Mutations in a minibinder designed against Deferribacter RecX

Target, the regulatory protein RecX: MRRMKKNKNPESYLLRLLTKKDYTSFEIRGKLKEKFQLEEKDIEEILEKYKDFGYVDDNRYKYSFIVSKLLSKEGPYLIVQKLKLKGIDINIDEIYEVAEKNDISITENARMLAKKKIRQYLGRSQRIEIKKNFLNF

Starting binder, 67 residues: DLDERIEAIERRLEEAEAEYEAVKKALAGGAGFASREELEAIARRTRRQIRRYFRELRRLAREEDAQ

The two are predicted to dock like this:
């Protein structure tokens, strides 16, 4: 049913997207405007329904995104910037609250990131030294 | 067959969405045959079914991509 109805109407299109990954309300609005040129009233009606169904949930998206990025050692400022691009404005304090709730140390993340960058620099320097020795041979 | 399972869940999801929307309209219009309490209970049950079917559909879609 879904595969035979692919791209026939906005809701069939959205269901296909939402079964693959989560999207914010802002992202869904953009996709509907781009693909179907719907009036804002029609877009908001679909979004209201999909929020009620639980297909779209900006708070769930926000929390999961913050946790995922903290586990990937991203800094809180970059997380706030990335969420803003997805249509979610938050205070940076909320990142620290989520980190505390999940026993994630932002300070330790920063230390690990700095350590990783130093290691990458040393690896590049070693590769350059090897090339230099080969060419002087 | 994974395709058949996906199609079955999609069909059940469509039916549950239609039922939920019908109940929501009855609540808004003041349907005379069923009590508000009965309609609200049906709406809650049907919304739980929608969310459950949607989760299952996501699970099956990810299994399909992993093949």
């Amino acid at each position: 049913m879904r595969r035979m109805k692919k791209n026939k109407n906005p809701e069939s299109y959205l269901l296909r997207l939402l079964t693959k990954k989560d999207y914010t309300s802002f992202e869904i609005r953009g996709k509907l405007k781009e693909k179907f040129q719907l009036e804002e009233k029609d877009i908001e009606e679909i979004l209201e329904k999909y929020k009620d169904f639980g297909y779209v949930d900006d708070n769930r998206y926000k929390y999961s995104f913050i946790v995922s990025k903290l586990l990937s050692k991203e800094g809180p400022y970059l997380i706030v910037q990335k969420l803003k691009l997805k249509g979610i404005d938050i205070n940076i304090d909320e990142i620290y609250e989520v980190a505390e709730k999940n026993d994630i140390s932002i300070t330790e993340n920063a230390r690990m990131l700095a350590k990783k960058k130093i290691r990458q620099y040393l690896g590049r320097s070693q590769r350059i030294e090897i090339k230099k020795n080969f060419l002087n041979f | 067959d994974l395709d058949e399972r996906i199609e079955a869940i999609e069909r059940r999801l469509e039916e549950a969405e239609a039922e939920y929307e019908a109940v929501k309209k009855a609540l808004a219009g003041g349907a005379g045959f069923a009590s508000r309490e009965e309609l609200e209970a049906i709406a809650r049950r049907t919304r739980r079914q929608i969310r459950r079917y949607f989760r299952e559909l996501r699970r099956l879609a990810r299994e399909e991509d992993a093949q």

The site on RecX comprised its basic N-terminus, a stretch from Leu15 to Asp22, and a patch around Asp52, Phe53 and Tyr55. The binder faced it with two helices. All structures and binding outcomes below were computed, not measured. Each trial mutated the incumbent, the best design up to that point.

Trial 1. Leucine replaced Glu10, which grazed target Arg3, and aspartate replaced Glu17, which lay against target Phe53 and Tyr55 and hydrogen-bonded to the latter. With these applied, predicted binding fell sharply. No reliable pose emerged. Aspartate may have been too short to reach Tyr55, although the mutations were not separated.

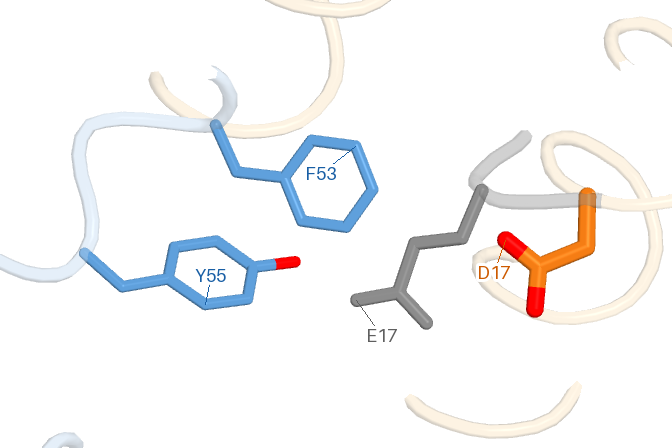
Aspartate in place of Glu17, overlaid on the incumbent's pose near target Phe53 and Tyr55, with the old side chain gray, the new one orange and target residues blue. Throughout, dashed lines are the polar contacts of just the one model drawn; a bond that most other predictions lack is treated as absent in the text.

Trial 2. Histidine was put in place of Arg47, a helix 2 residue salt-bridged to target Asp52. What followed was a predicted enhancement, and the variant became the incumbent. His47 hydrogen-bonded to the backbone of Asp52, while binder Arg51 shifted a hydrogen bond from that backbone to target Gly54. The compact ring may have fitted this edge better.

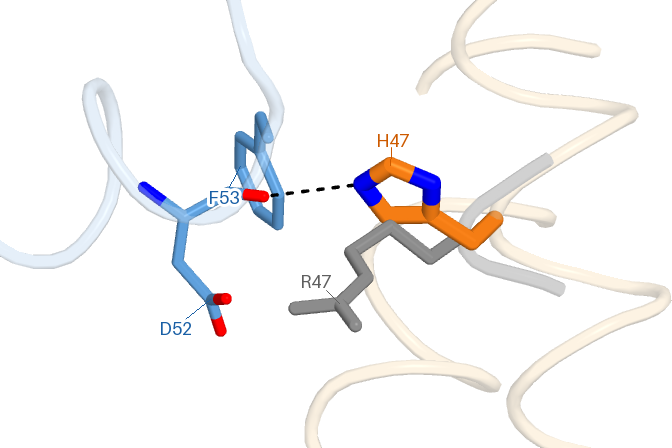
Histidine in place of Arg47, with target Asp52 and Phe53.

Trial 3. Isoleucine replaced Leu13, which rested on target Leu15 from helix 1. Scoring placed the variant far below the incumbent. It had no dependable pose, suggesting that hydrophobicity was not enough and that branching next to the backbone fitted poorly.

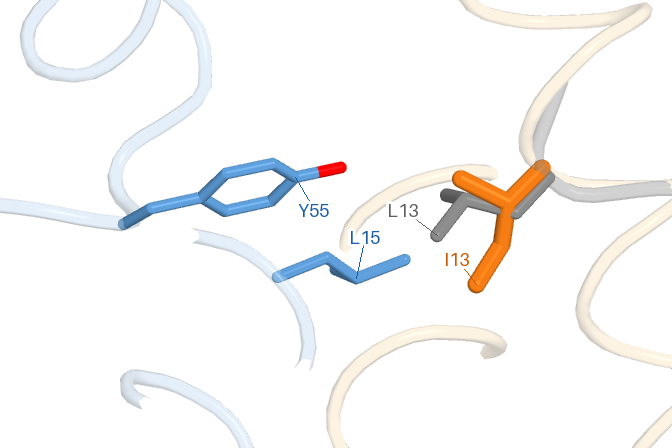
Isoleucine in place of Leu13, overlaid near target Leu15 and Tyr55.

Trial 4. Serine replaced Asp1, which had no stable target contact, and methionine replaced Arg51, which packed and hydrogen-bonded at target Gly54 near target Arg60. With both installed, the binder was predicted to be equivalent, and neither was kept. Met51 retained the packing; relief from repulsion by Arg60 perhaps offset the lost hydrogen bond.

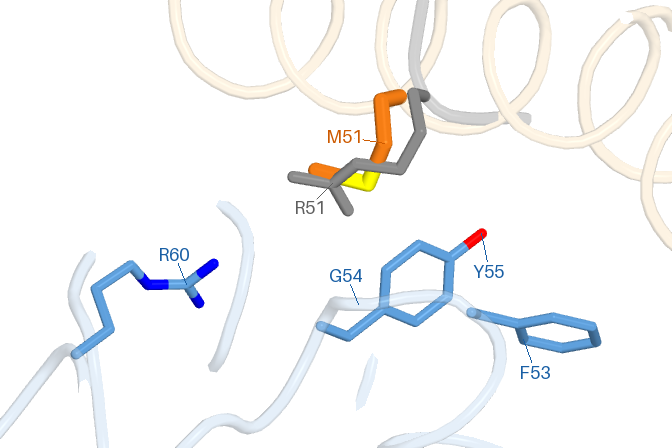
Methionine in place of Arg51, with target Gly54 and Arg60.

Trial 5. The mutation was aspartate in place of Glu7, which touched target Met1. The computed binding call was essentially unchanged, and the incumbent stood. Asp7 made no lasting contact, so the contact with Met1 seemed dispensable.

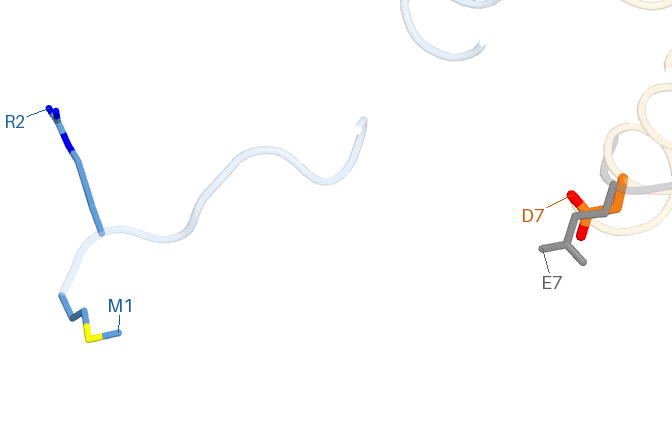
Aspartate in place of Glu7, with target Met1 and Arg2.

Trial 6. Phenylalanine replaced Leu57, which sat against target Thr19 from helix 2. On this change, predicted binding dropped steeply. The model found no convincing pose, possibly because the rigid ring needed more room than the site offered.

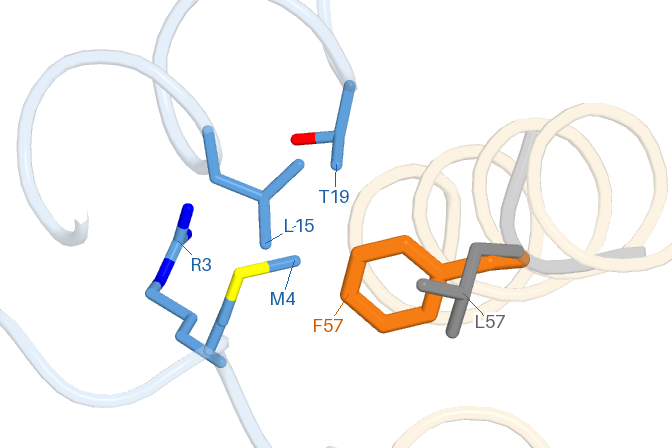
Phenylalanine in place of Leu57, with target Leu15 and Thr19.

Trial 7. Histidine replaced Tyr20, which hydrogen-bonded to target Asp52 and packed against it and Phe53, and proline replaced Arg51, the partner of target Gly54. The predicted result was severe impairment. His20 kept only the Phe53 contact, and Pro51 merely brushed that ring. The lost hydrogen bonds or a proline-distorted helix could each have been responsible.

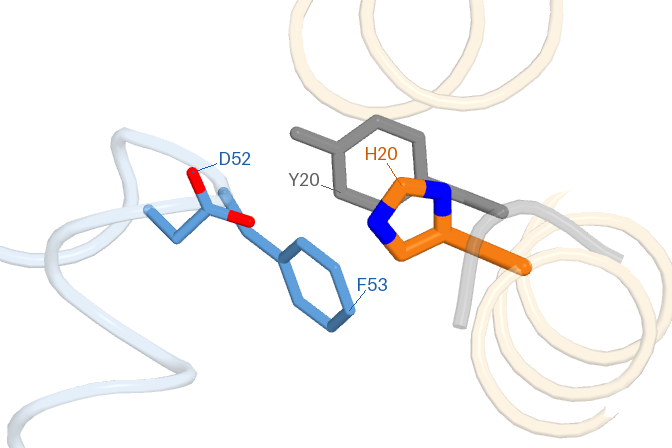
Histidine in place of Tyr20, with target Asp52 and Phe53.

Trial 8. Glutamate replaced Lys24, salt-bridged to target Asp52, and methionine replaced Leu57, beside target Thr19. The pair scored far below the incumbent. No pose was reliable. Glu24 would have turned attraction to Asp52 into repulsion, though Met57 may also have contributed.

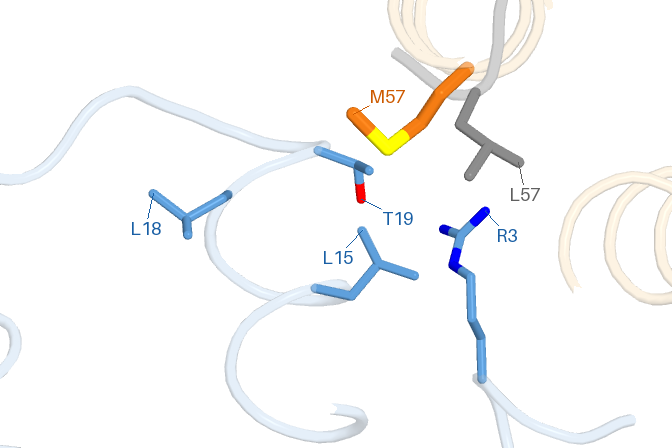
Methionine in place of Leu57, overlaid near target Leu15, Leu18 and Thr19.

Trial 9. Phenylalanine was put in place of Leu13, the neighbor of target Leu15. The binder was predicted to be much inferior. Its placement was uncertain, as with isoleucine, implying that this position needed leucine's particular shape.

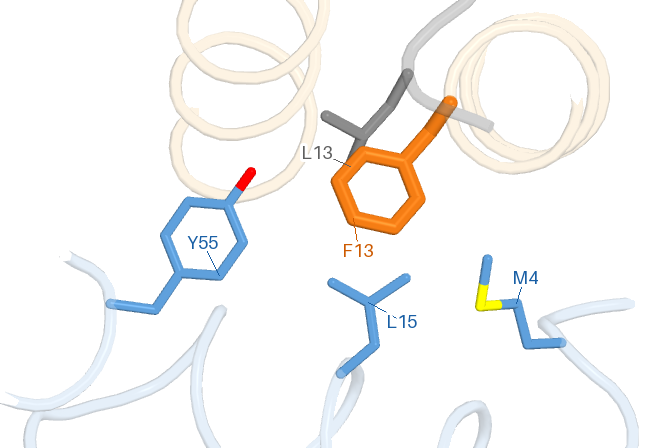
Phenylalanine in place of Leu13, with target Met4, Leu15 and Tyr55.

Trial 10. Tyrosine replaced Glu14, which skimmed target Arg2, and arginine replaced Phe54, which covered target Leu15, Leu18, Thr19 and Tyr55. Computed binding was greatly weakened. No credible pose remained. Driving a charge into that largely nonpolar patch was the likelier cause, though it was not tested alone.

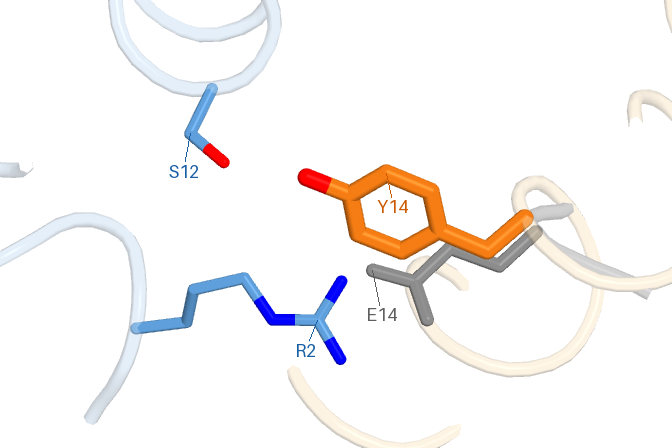
Tyrosine in place of Glu14, overlaid near target Arg2 and Ser12.

Trial 11. Aspartate replaced Leu57 and glutamine replaced Arg58; both old residues touched target Thr19, and Arg58 also paired with target Asp22. With these applied, predicted binding went down sharply. The pose was unresolved, plausibly because a nonpolar contact and a salt bridge were removed together.

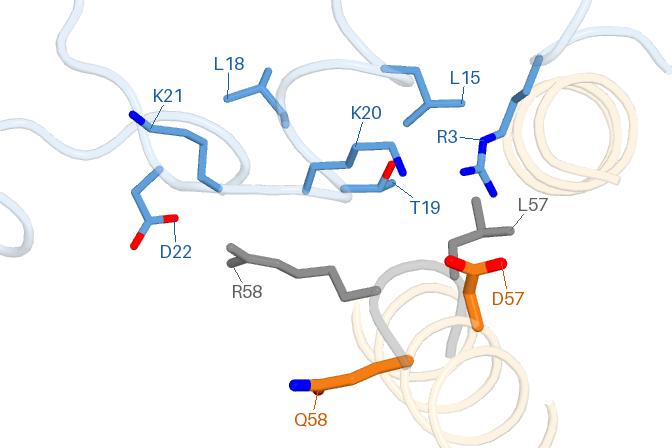
Aspartate in place of Leu57 and glutamine in place of Arg58, overlaid near target Thr19 and Asp22.

Trial 12. Leucine replaced Glu14, at the fringe of target Arg2, and glutamate replaced Asp65, salt-bridged to target Lys20. No net effect was predicted, and neither was carried forward. Both new side chains lacked steady contacts, suggesting that the original interactions added little.

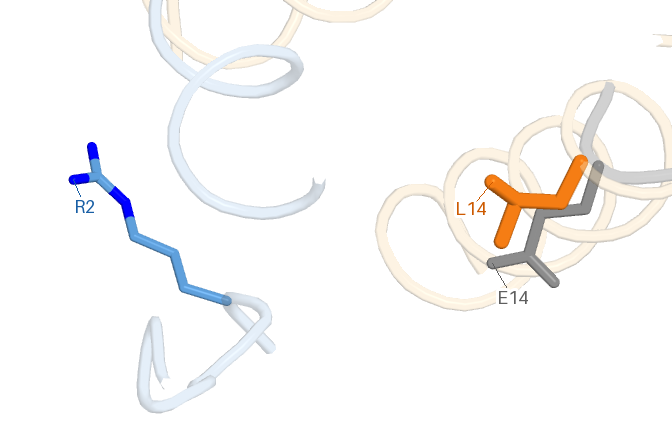
Leucine in place of Glu14, with target Arg2.

Trial 13. Alanine replaced Glu14, near target Arg2, and arginine replaced Glu17, which touched target Phe53 and hydrogen-bonded to Tyr55. Scoring put the variant far beneath the incumbent. It adopted no trustworthy pose. Because position 14 had tolerated losing its charge, Arg17 was the stronger suspect.

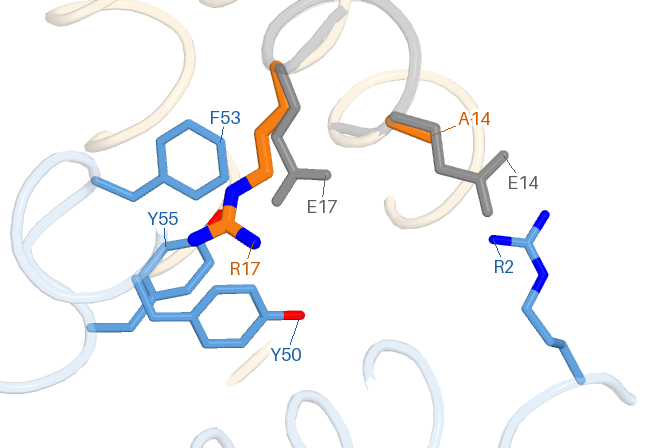
Alanine in place of Glu14 and arginine in place of Glu17, overlaid near target Arg2, Phe53 and Tyr55.

Trial 14. Methionine replaced Arg51, at target Gly54, and arginine replaced Glu64, which had no steady contact in the incumbent. With both installed, the modelled binder proved far inferior. Its pose was undetermined. Met51 had been tolerated earlier, pointing to Arg64, perhaps repelled by the target's basic N-terminus.

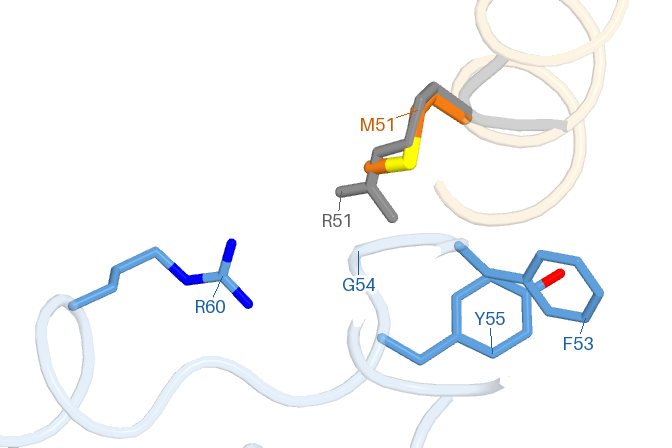
Methionine in place of Arg51, overlaid near target Gly54 and Arg60.

Trial 15. Leucine replaced Glu21, which lay on target Lys49 and Phe53 close to the like-charged Asp52, and valine replaced Ala61, which touched target Thr19. Predicted binding improved, and both mutations entered the incumbent. Leu21 kept the packing without the repulsion, while Val61 reached target Lys20 as well as Thr19. Binder Asp3 and Ile6 also engaged target Lys5. Either mutation, or both, could have supplied the gain.

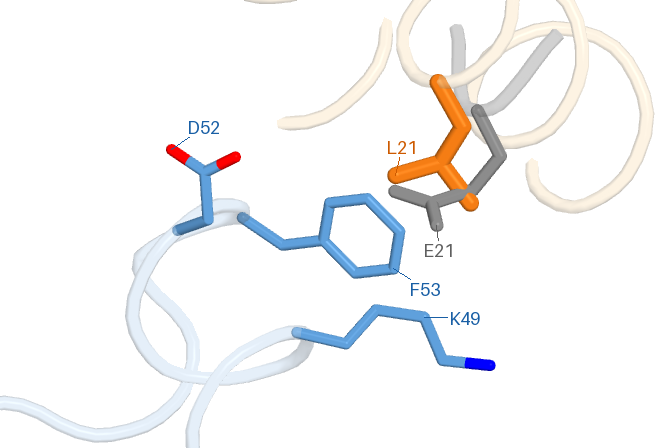
Leucine in place of Glu21, with target Lys49, Asp52 and Phe53.

Trial 16. Methionine replaced Arg51, now hydrogen-bonded to the backbone of target Phe53 and Gly54, and glutamine replaced Arg62, which had no stable partner. Predicted binding stayed about flat, and the incumbent was retained. Met51 still touched Gly54, and Gln62 hydrogen-bonded to the backbone of target Lys20, so gains and losses may have balanced.

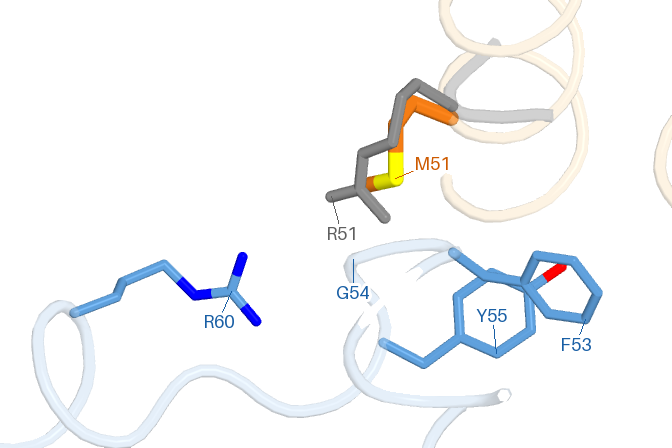
Methionine in place of Arg51, with target Phe53, Gly54 and Arg60.

Trial 17. Valine replaced Ile50, which rested on target Phe53 and Tyr55, and glutamine again replaced the unengaged Arg62. Little net effect was predicted, and neither was adopted. Val50 reached both rings, so the smaller side chain apparently sufficed; Gln62 again bonded to the target Lys20 backbone.

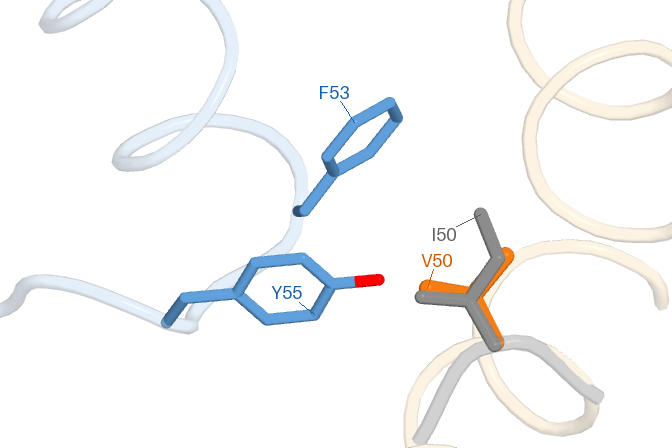
Valine in place of Ile50, with target Phe53 and Tyr55.

Trial 18. Isoleucine was put in place of Phe54, which spanned target Leu15, Leu18 and Tyr55. The variant scored far below the incumbent. Ile54 touched only Tyr55, and contacts with the target's N-terminus rearranged. The broad ring seemed necessary to bridge the patch.

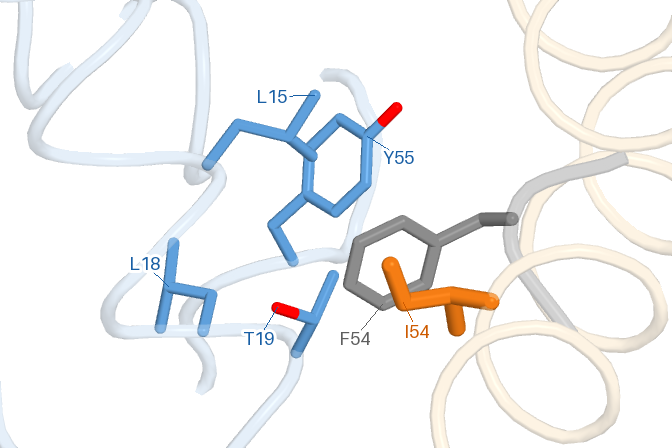
Isoleucine in place of Phe54, with target Leu15, Leu18 and Tyr55.

Trial 19. Arginine replaced Glu17, which now paired with target Arg2 besides contacting Phe53 and Tyr55, and serine replaced Gly32, a loop residue without target contacts. The predicted binder was much inferior. Arg17 kept only the Phe53 contact, and Ser32 made none. Loss of the salt bridge and the Tyr55 hydrogen bond was the probable cause, although a loop effect was not excluded.

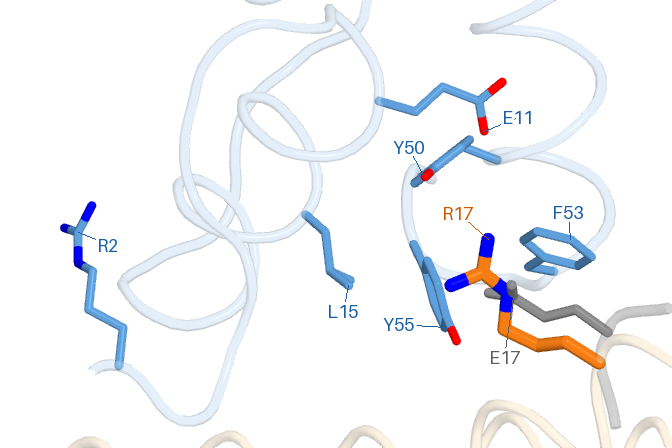
Arginine in place of Glu17, with target Arg2, Phe53 and Tyr55.

The best design came from trial 15 and carried Leu21, His47 and Val61. Its interface was modelled with confidence, and its predicted binding was far better than that of the starting binder.

Final binder: DLDERIEAIERRLEEAEAEYLAVKKALAGGAGFASREELEAIARRTHRQIRRYFRELRRLVREEDAQ

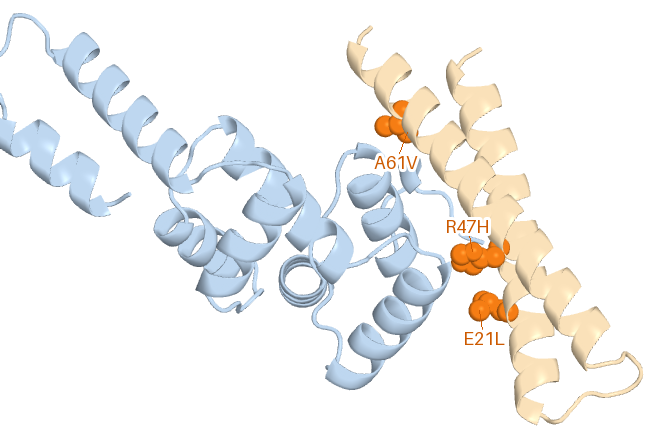
The final complex, with the target pale blue, the binder pale orange and side chains that differ from the start as orange spheres.

The predictions favored a closely fitted nonpolar center: binder Phe54 across target Leu15, Leu18 and Tyr55, flanked by leucines at binder positions 13 and 57, with isoleucine or valine at 50. Around target Asp52 and Phe53 they favored binder Tyr20, Lys24 and His47. Binder Glu17 toward target Tyr55 and Arg58 toward target Asp22 appeared worth keeping, and Leu21 and Val61 helped as a pair. The evidence for Glu17, Tyr20, Lys24 and Arg58 came only from paired mutations. Binder positions 1, 7, 14, 51, 62 and 65 tolerated some substitution.

The predictions disfavored reshaping binder residues 13, 54 or 57, even with other hydrophobic side chains. Less directly, they argued against charge in that center, acids near target Asp52, arginine at binder positions 17 or 64, and proline within helix 2.